# Nanobody mutations against a DUF721 domain-containing protein from Thermodesulfobacterium

Target: MFSFKEILKELNLPPEVKKSIIALELAQKNWEKVIHPDFFKKTKPYSFNHGTLVIEVPNHYYLQILSSQALEILERLESFAPSDLKPLFKNLKFIINPSLEKET

Starting nanobody, numbered sequentially: QVQLQESGGGLVQAGGSLRLSCAVSGITVSDSYMYWYRQAPGKQRELVAIILKSGMQWYADSAKGRFTISRDNTKNTVYLQMDNLKPEDTAVYYCNAQRRGVQYWGQGTQVTVSS

Structure prediction before any mutation:
Amino acid sequence: MFSFKEILKELNLPPEVKKSIIALELAQKNWEKVIHPDFFKKTKPYSFNHGTLVIEVPNHYYLQILSSQALEILERLESFAPSDLKPLFKNLKFIINPSLEKET
Amino acid sequence: QVQLQESGGGLVQAGGSLRLSCAVSGITVSDSYMYWYRQAPGKQRELVAIILKSGMQWYADSAKGRFTISRDNTKNTVYLQMDNLKPEDTAVYYCNAQRRGVQYWGQGTQVTVSS
């Protein structure tokens, strides 16, 4: 059971902190559905603030490919957002983490 | 009843590491939302990290990539591993538990990072 109601109602936290928790959980749980199958294994959601999801990628090639798909990635992410939180995912940002390339 | 007891604070050089512990009694950490807060002198208390009942972790931007929250359900204990410490991390660190809308606070442990 996804715990949106607990996060939204039970936690005594600032709204932007609650949004960050929800956005990261949604992205992590649905990552294989958000990122093209050729690329999802070496990428992961990293942080979320004020509508921007930061994605870790292993190299500049991944960065260029996923950047070219940014609107599609955002649409897929937003499809998982609860209607009362929309728009939740507004922008993407990419950072390079070379250690993701060495995963076997 | 419910008690939260922090330990592991101290004086450390910039770039160093510390591991804070929060021993909990009276409630079960896996059934609670567990938090680390900190308060520097003259500043408001700020949230550092959360571990949800599910085990999902969340970090403030100032902690991301340097701090790791974890728990050991066998010991009913929550940890904050702090790496690459900076002078601006100097603060009293508090453990907090929230269960069924009730919050419980520890007494705090001092972390001092010298340059």
């Amino acid at each position: 059971m996804f715990s949106f109601k607990e996060i939204l109602k039970e936690l005594n936290l600032p709204p932007e902190v609650k949004k960050s928790i929800i956005a990261l959980e949604l992205a992590q749980k649905n990552w294989e559905k958000v990122i093209h199958p050729d690329f999802f294994k070496k990428t992961k959601p990293y942080s979320f603030n004020h509508g921007t999801l930061v994605i870790e990628v292993p190299n500049h090639y991944y960065l260029q490919i996923l950047s070219s798909q940014a609107l599609e990635i955002l649409e897929r992410l937003e499809s998982f957002a609860p209607s009362d939180l929309k728009p939740l995912f507004k922008n993407l940002k990419f950072i390079i983490n070379p250690s993701l390339e060495k995963e076997t | 009843q419910v008690q939260l007891q922090e330990s592991g604070g101290g004086l450390v050089q910039a770039g160093g590491s510390l591991r804070l512990s929060c021993a909990v009694s009276g409630i079960t950490v896996s059934d609670s939302y567990m938090y680390w807060y900190r308060q520097a002198p003259g500043k408001q208390r700020e949230l550092v990290a959360i571990i949800l009942k599910s085990g999902m972790q969340w970090y403030a931007d100032s902690a991301k990539g340097r701090f790791t929250i974890s728990r050991d359900n066998t010991k009913n204990t929550v940890y904050l591993q702090m790496d690459n410490l900076k002078p601006e991390d100097t603060a009293v660190y508090y453990c907090n538990a929230q269960r069924r809308g009730v919050q419980y606070w520890g007494q705090g442990t001092q972390v001092t990072v010298s340059s």

All structures and binding effects here come from computation, not experiment.

## W58→V

The binder's W58, in CDR2, lies against target V17, S20 and I21 and hydrogen-bonds to S20. Valine is predicted to be severely damaging, and the starting design stays. No reliable binding pose emerges, probably because valine can neither cover that helix surface nor supply the hydrogen bond.

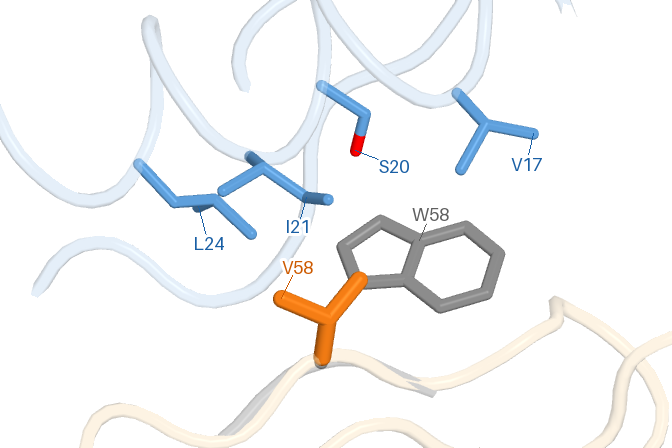
W58→V overlaid on the earlier pose by target V17, S20, I21 and L24, with the old side chain gray, the new one orange and target residues blue. Each close-up shows one of several predicted models, with close polar atoms joined by dashes; some don't hold up in repeat predictions, and the text doesn't count them.

## I50→T

I50 of CDR2 only grazes target L13, V17 and I21. With threonine the design is far inferior by the score and is dropped. Its placement becomes uncertain, suggesting that a small polar residue suits these hydrophobic surroundings poorly.

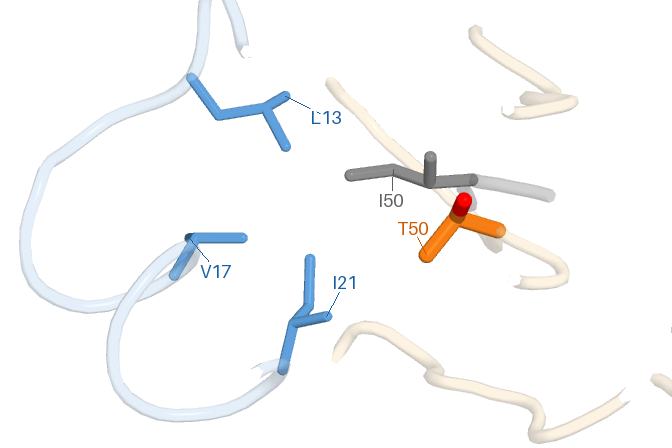
I50→T with target L13, V17 and I21.

## M56→F

In CDR2, M56 contacts target I21, L24 and E25. Phenylalanine is computed to be strongly favorable, and this becomes the best design so far. The ring meets L24, E25 and Q28, plausibly giving the helix a broader, more rigid partner. Binder Y33 and K53 gain contacts with target E10, while binder Q98 loses target L11.

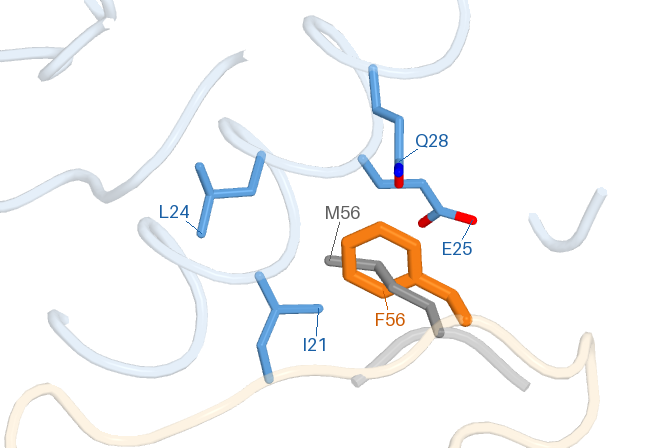
M56→F with target I21, L24, E25 and Q28.

## Q57→R

Q57 in CDR2 has no lasting contact with the target. Arginine is predicted to be neutral and is not kept. It finds no steady partner either, which may explain the indifference.

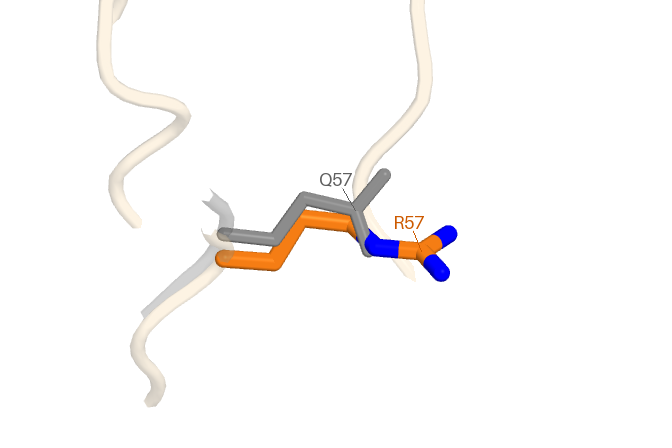
Q57→R, with no target residue near enough to draw.

## Y33→E / Y35→F / L52→N

In CDR1, Y33 hydrogen-bonds to target E6 and E10 and touches E10 and L11, while Y35 contacts target L13. L52 of CDR2 meets target I21. The combination is superior by the score, and all three mutations are carried forward.

The binder settles into a different position, with E33 against target F4 and I7, F35 against L11, and N52 against F4. Binder I50 and F56 also reach F4, and binder Q98 reaches I7, while K53 and Q98 give up their polar links to target E10. Trading those links for hydrophobic burial may explain the gain, but no single mutation can be credited.

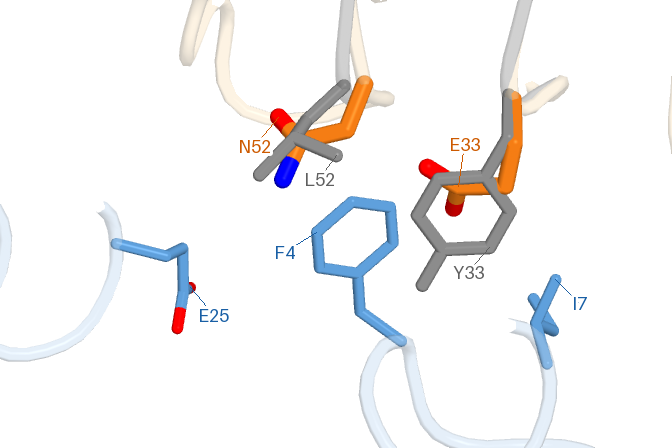
Y33→E and L52→N with target F4, I7 and E25, the old binder overlaid on the new pose.

## G101→Q

G101 in CDR3 brushes target F2. The score is essentially unmoved by glutamine, so glycine stays. The new side chain does rest against F2, but that contact apparently adds little.

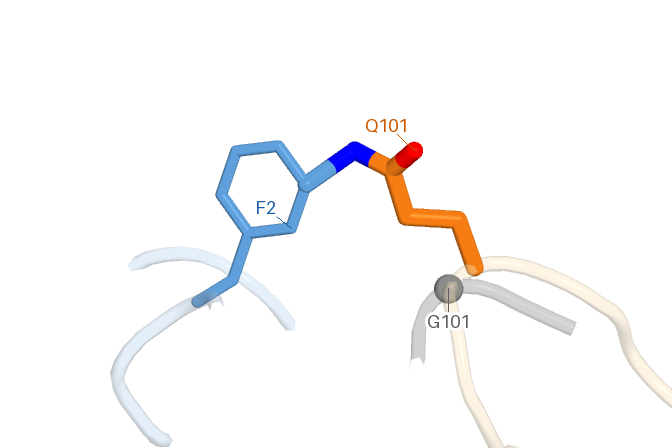
G101→Q with target F2.

## Q98→F

Q98 of CDR3 sits against target I7. Phenylalanine is expected to hurt badly and is discarded. The model finds no dependable arrangement of the complex, perhaps because the ring is too bulky here.

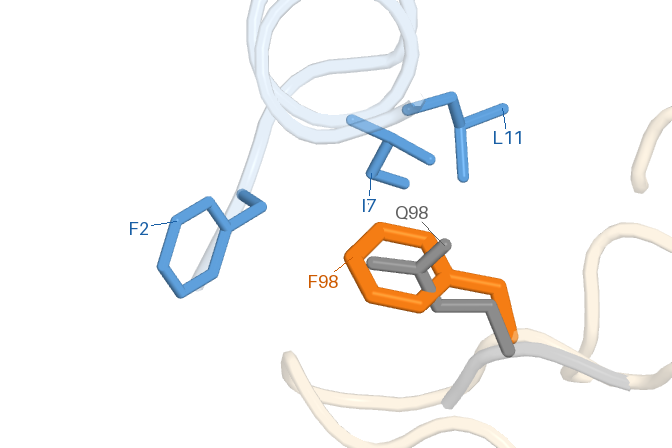
Q98→F overlaid on the earlier pose, with target F2, I7 and L11.

## Q57→I

Binder Q57 now just skims target L24. Isoleucine is predicted to be tolerated without benefit and is left out. Like arginine, it makes no stable contact, so this position seems to contribute little.

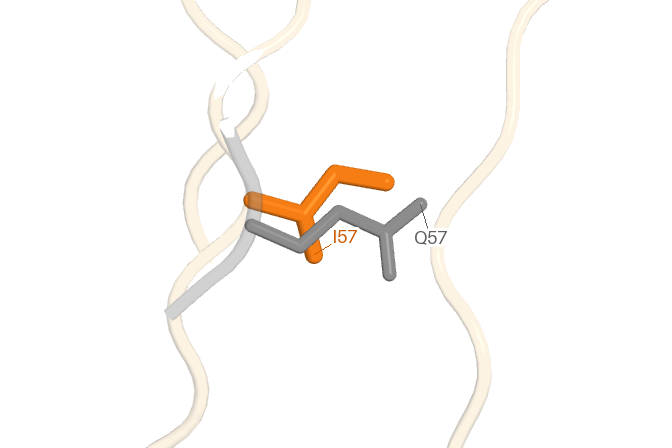
Q57→I, with no target residue in drawing range.

## F35→I

The binder's F35 leans on target L11. Isoleucine is computed to be unfavorable, and phenylalanine remains. The L11 contact survives, so the contacts alone do not explain the drop; a branched chain may fill the space less well than a flat ring.

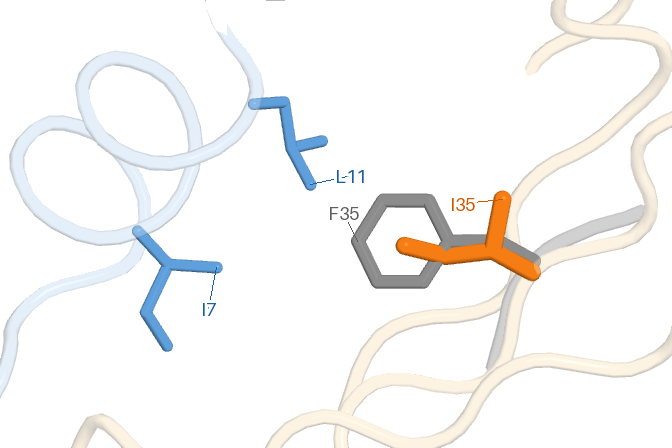
F35→I with target I7 and L11.

## F35→W

The same binder ring beside target L11 becomes tryptophan. This design is far inferior by the score and is set aside. It cannot be placed reliably, and together with the isoleucine result this suggests a space fitted to a single ring.

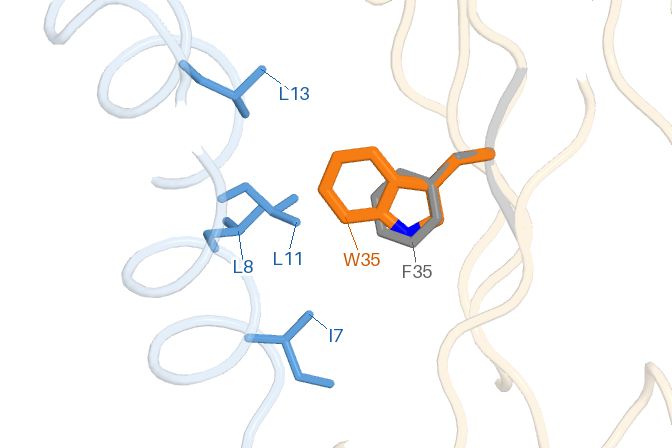
F35→W overlaid on the earlier pose, with target I7, L8, L11 and L13.

## Q98→E

Binder Q98, next to target I7, changes to its charged counterpart. Glutamate is predicted to be highly damaging and is not retained. It still touches I7, but the binder moves and its W58 no longer rests against target S20. Burying a charge beside hydrophobic residues is the likely cost.

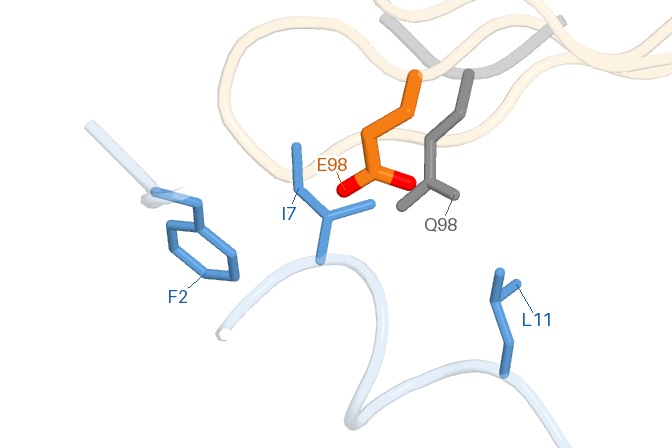
Q98→E with target F2, I7 and L11.

## N52→V

Binder N52 contacts target F4. Valine is computed to be very unfavorable, so asparagine stays. V52 still meets F4, but binder E33 and I50 lose that residue and binder Q98 loses target I7. Valine's branching close to the backbone may disturb the surrounding fit.

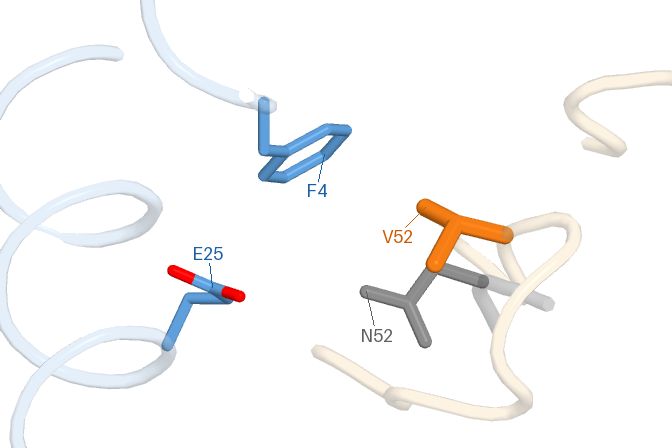
N52→V with target F4 and E25.

## Q98→I

Isoleucine replaces binder Q98, the neighbor of target I7. The mutation is expected to help and joins the best design so far. I98 holds I7 and adds target L11. A compact aliphatic chain probably matches this pair without phenylalanine's bulk or glutamate's charge.

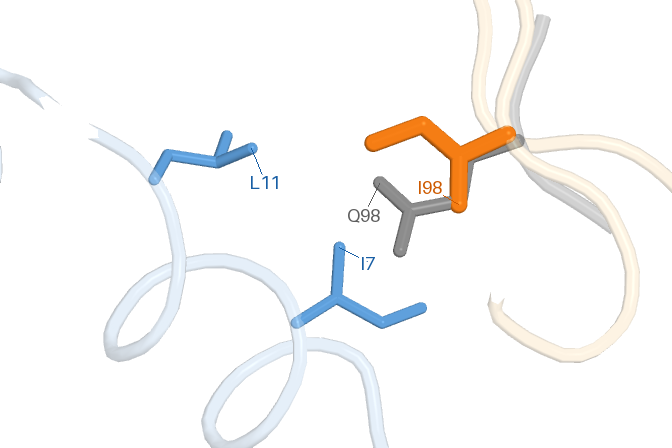
Q98→I with target I7 and L11.

## R100→G

R100 in CDR3 makes only glancing contact with target F2. Glycine leaves the score about level and is not adopted. The faint contact persists, so the arginine side chain seems dispensable.

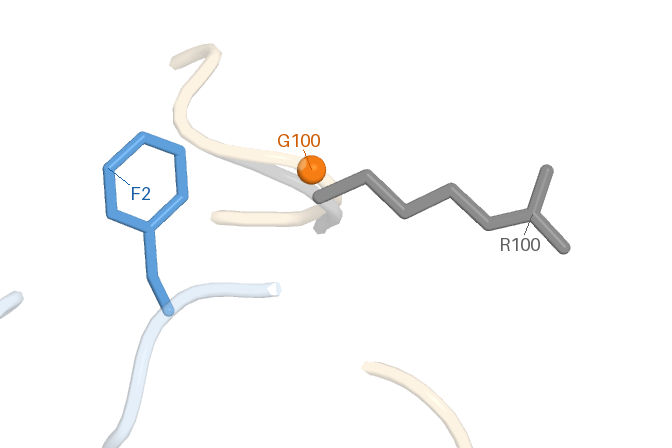
R100→G with target F2.

## Q103→I

Q103, also in CDR3, lightly touches target L11. Isoleucine is predicted to be very damaging and is rejected. No trustworthy pose remains. So slight a contact does not explain this, though a branched residue might alter the loop's shape.

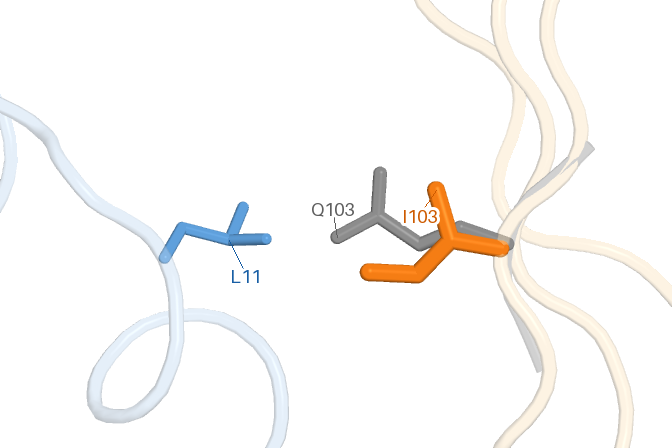
Q103→I overlaid on the earlier pose, with target L11.

## I50→M

Binder I50 now sits against target F4 and I21. Methionine is expected to hurt greatly, and isoleucine stays. As with threonine, the binding geometry becomes uncertain, suggesting that isoleucine's shape matters along with its hydrophobicity.

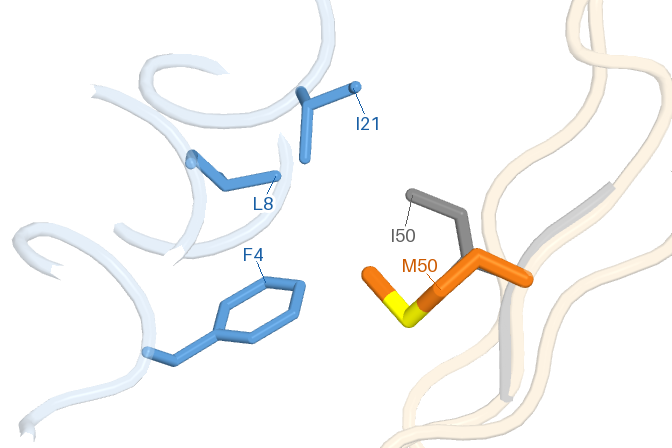
I50→M overlaid on the earlier pose, with target F4, L8 and I21.

## R100→V

Binder R100, at the fringe of target F2, becomes valine. The computed effect is negligible, and arginine is retained. Valine also only grazes F2, consistent with a permissive edge position.

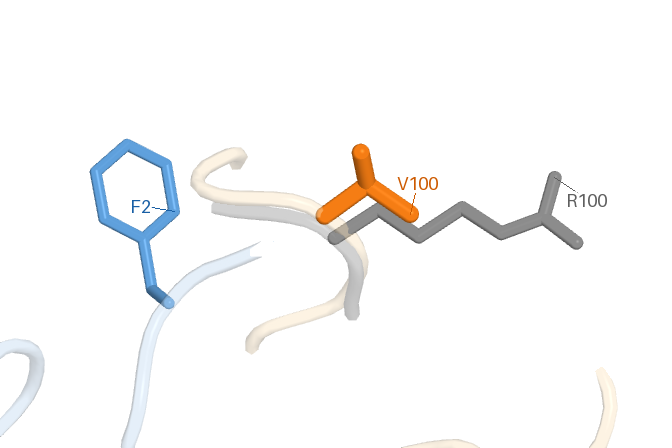
R100→V with target F2.

## N52→G / W58→L / I98→T

Binder N52 touches target F4, W58 covers target V17, S20 and I21 with a hydrogen bond to S20, and I98 meets target I7 and L11. Together the mutations are computed to be strongly unfavorable, and none is kept. The complex has no credible pose. Three contacting side chains shrink at once, so blame cannot be assigned, although the outcome echoes W58→V.

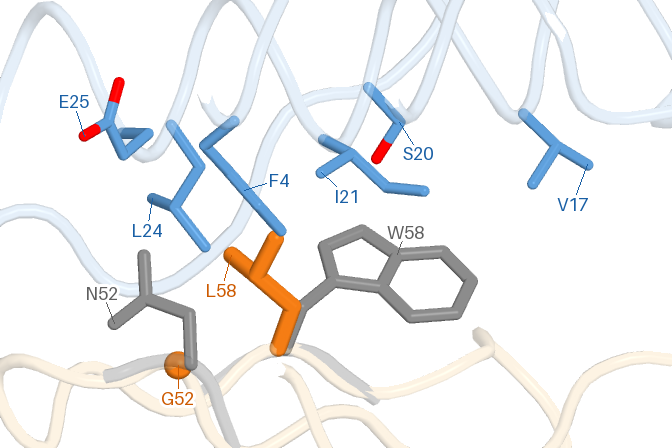
W58→L and N52→G overlaid on the earlier pose, with target F4, V17, S20, I21, L24 and E25.

## The resulting nanobody

The best design overall carries Y33→E / Y35→F / L52→N / M56→F / Q98→I. It is far superior to the start by the score, and its interface is predicted with confidence.

Final sequence: QVQLQESGGGLVQAGGSLRLSCAVSGITVSDSEMFWYRQAPGKQRELVAIINKSGFQWYADSAKGRFTISRDNTKNTVYLQMDNLKPEDTAVYYCNAIRRGVQYWGQGTQVTVSS

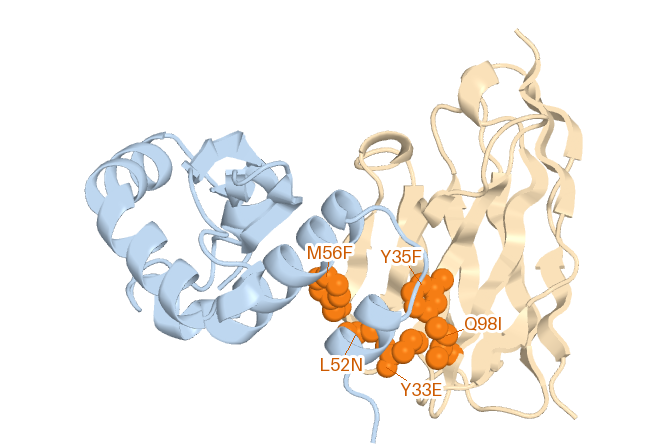
The whole final complex, with the target pale blue, the binder pale orange and side chains that differ from the start as orange spheres.

## What this target wants from a binder

The predictions favor closely fitted, mostly hydrophobic side chains against the target's helices and adjoining loop. In CDR2, they favor tryptophan at 58 to cover target V17, S20 and I21 and hydrogen-bond to S20, phenylalanine at 56 for F4, L24, E25 and Q28, and isoleucine at 50 between F4 and I21. Target I7 and L11 suit a compact aliphatic residue at binder position 98, and L11 suits a single aromatic ring at 35.

Binder E33 and N52 complete the surface around target F4, though their benefit is seen only jointly with F35. In the framework, L47 touches target L13, D61 hydrogen-bonds to target N49, and K64 contacts target Y46 and S47 and hydrogen-bonds to the Y46 backbone; none of these three is varied.

The predictions disfavor shrinking binder W58, threonine or methionine at 50, isoleucine or tryptophan at 35, valine at 52, phenylalanine or glutamate at 98, and isoleucine at 103. Binder positions 57, 100 and 101 accept the mutations tried but offer no predicted gain.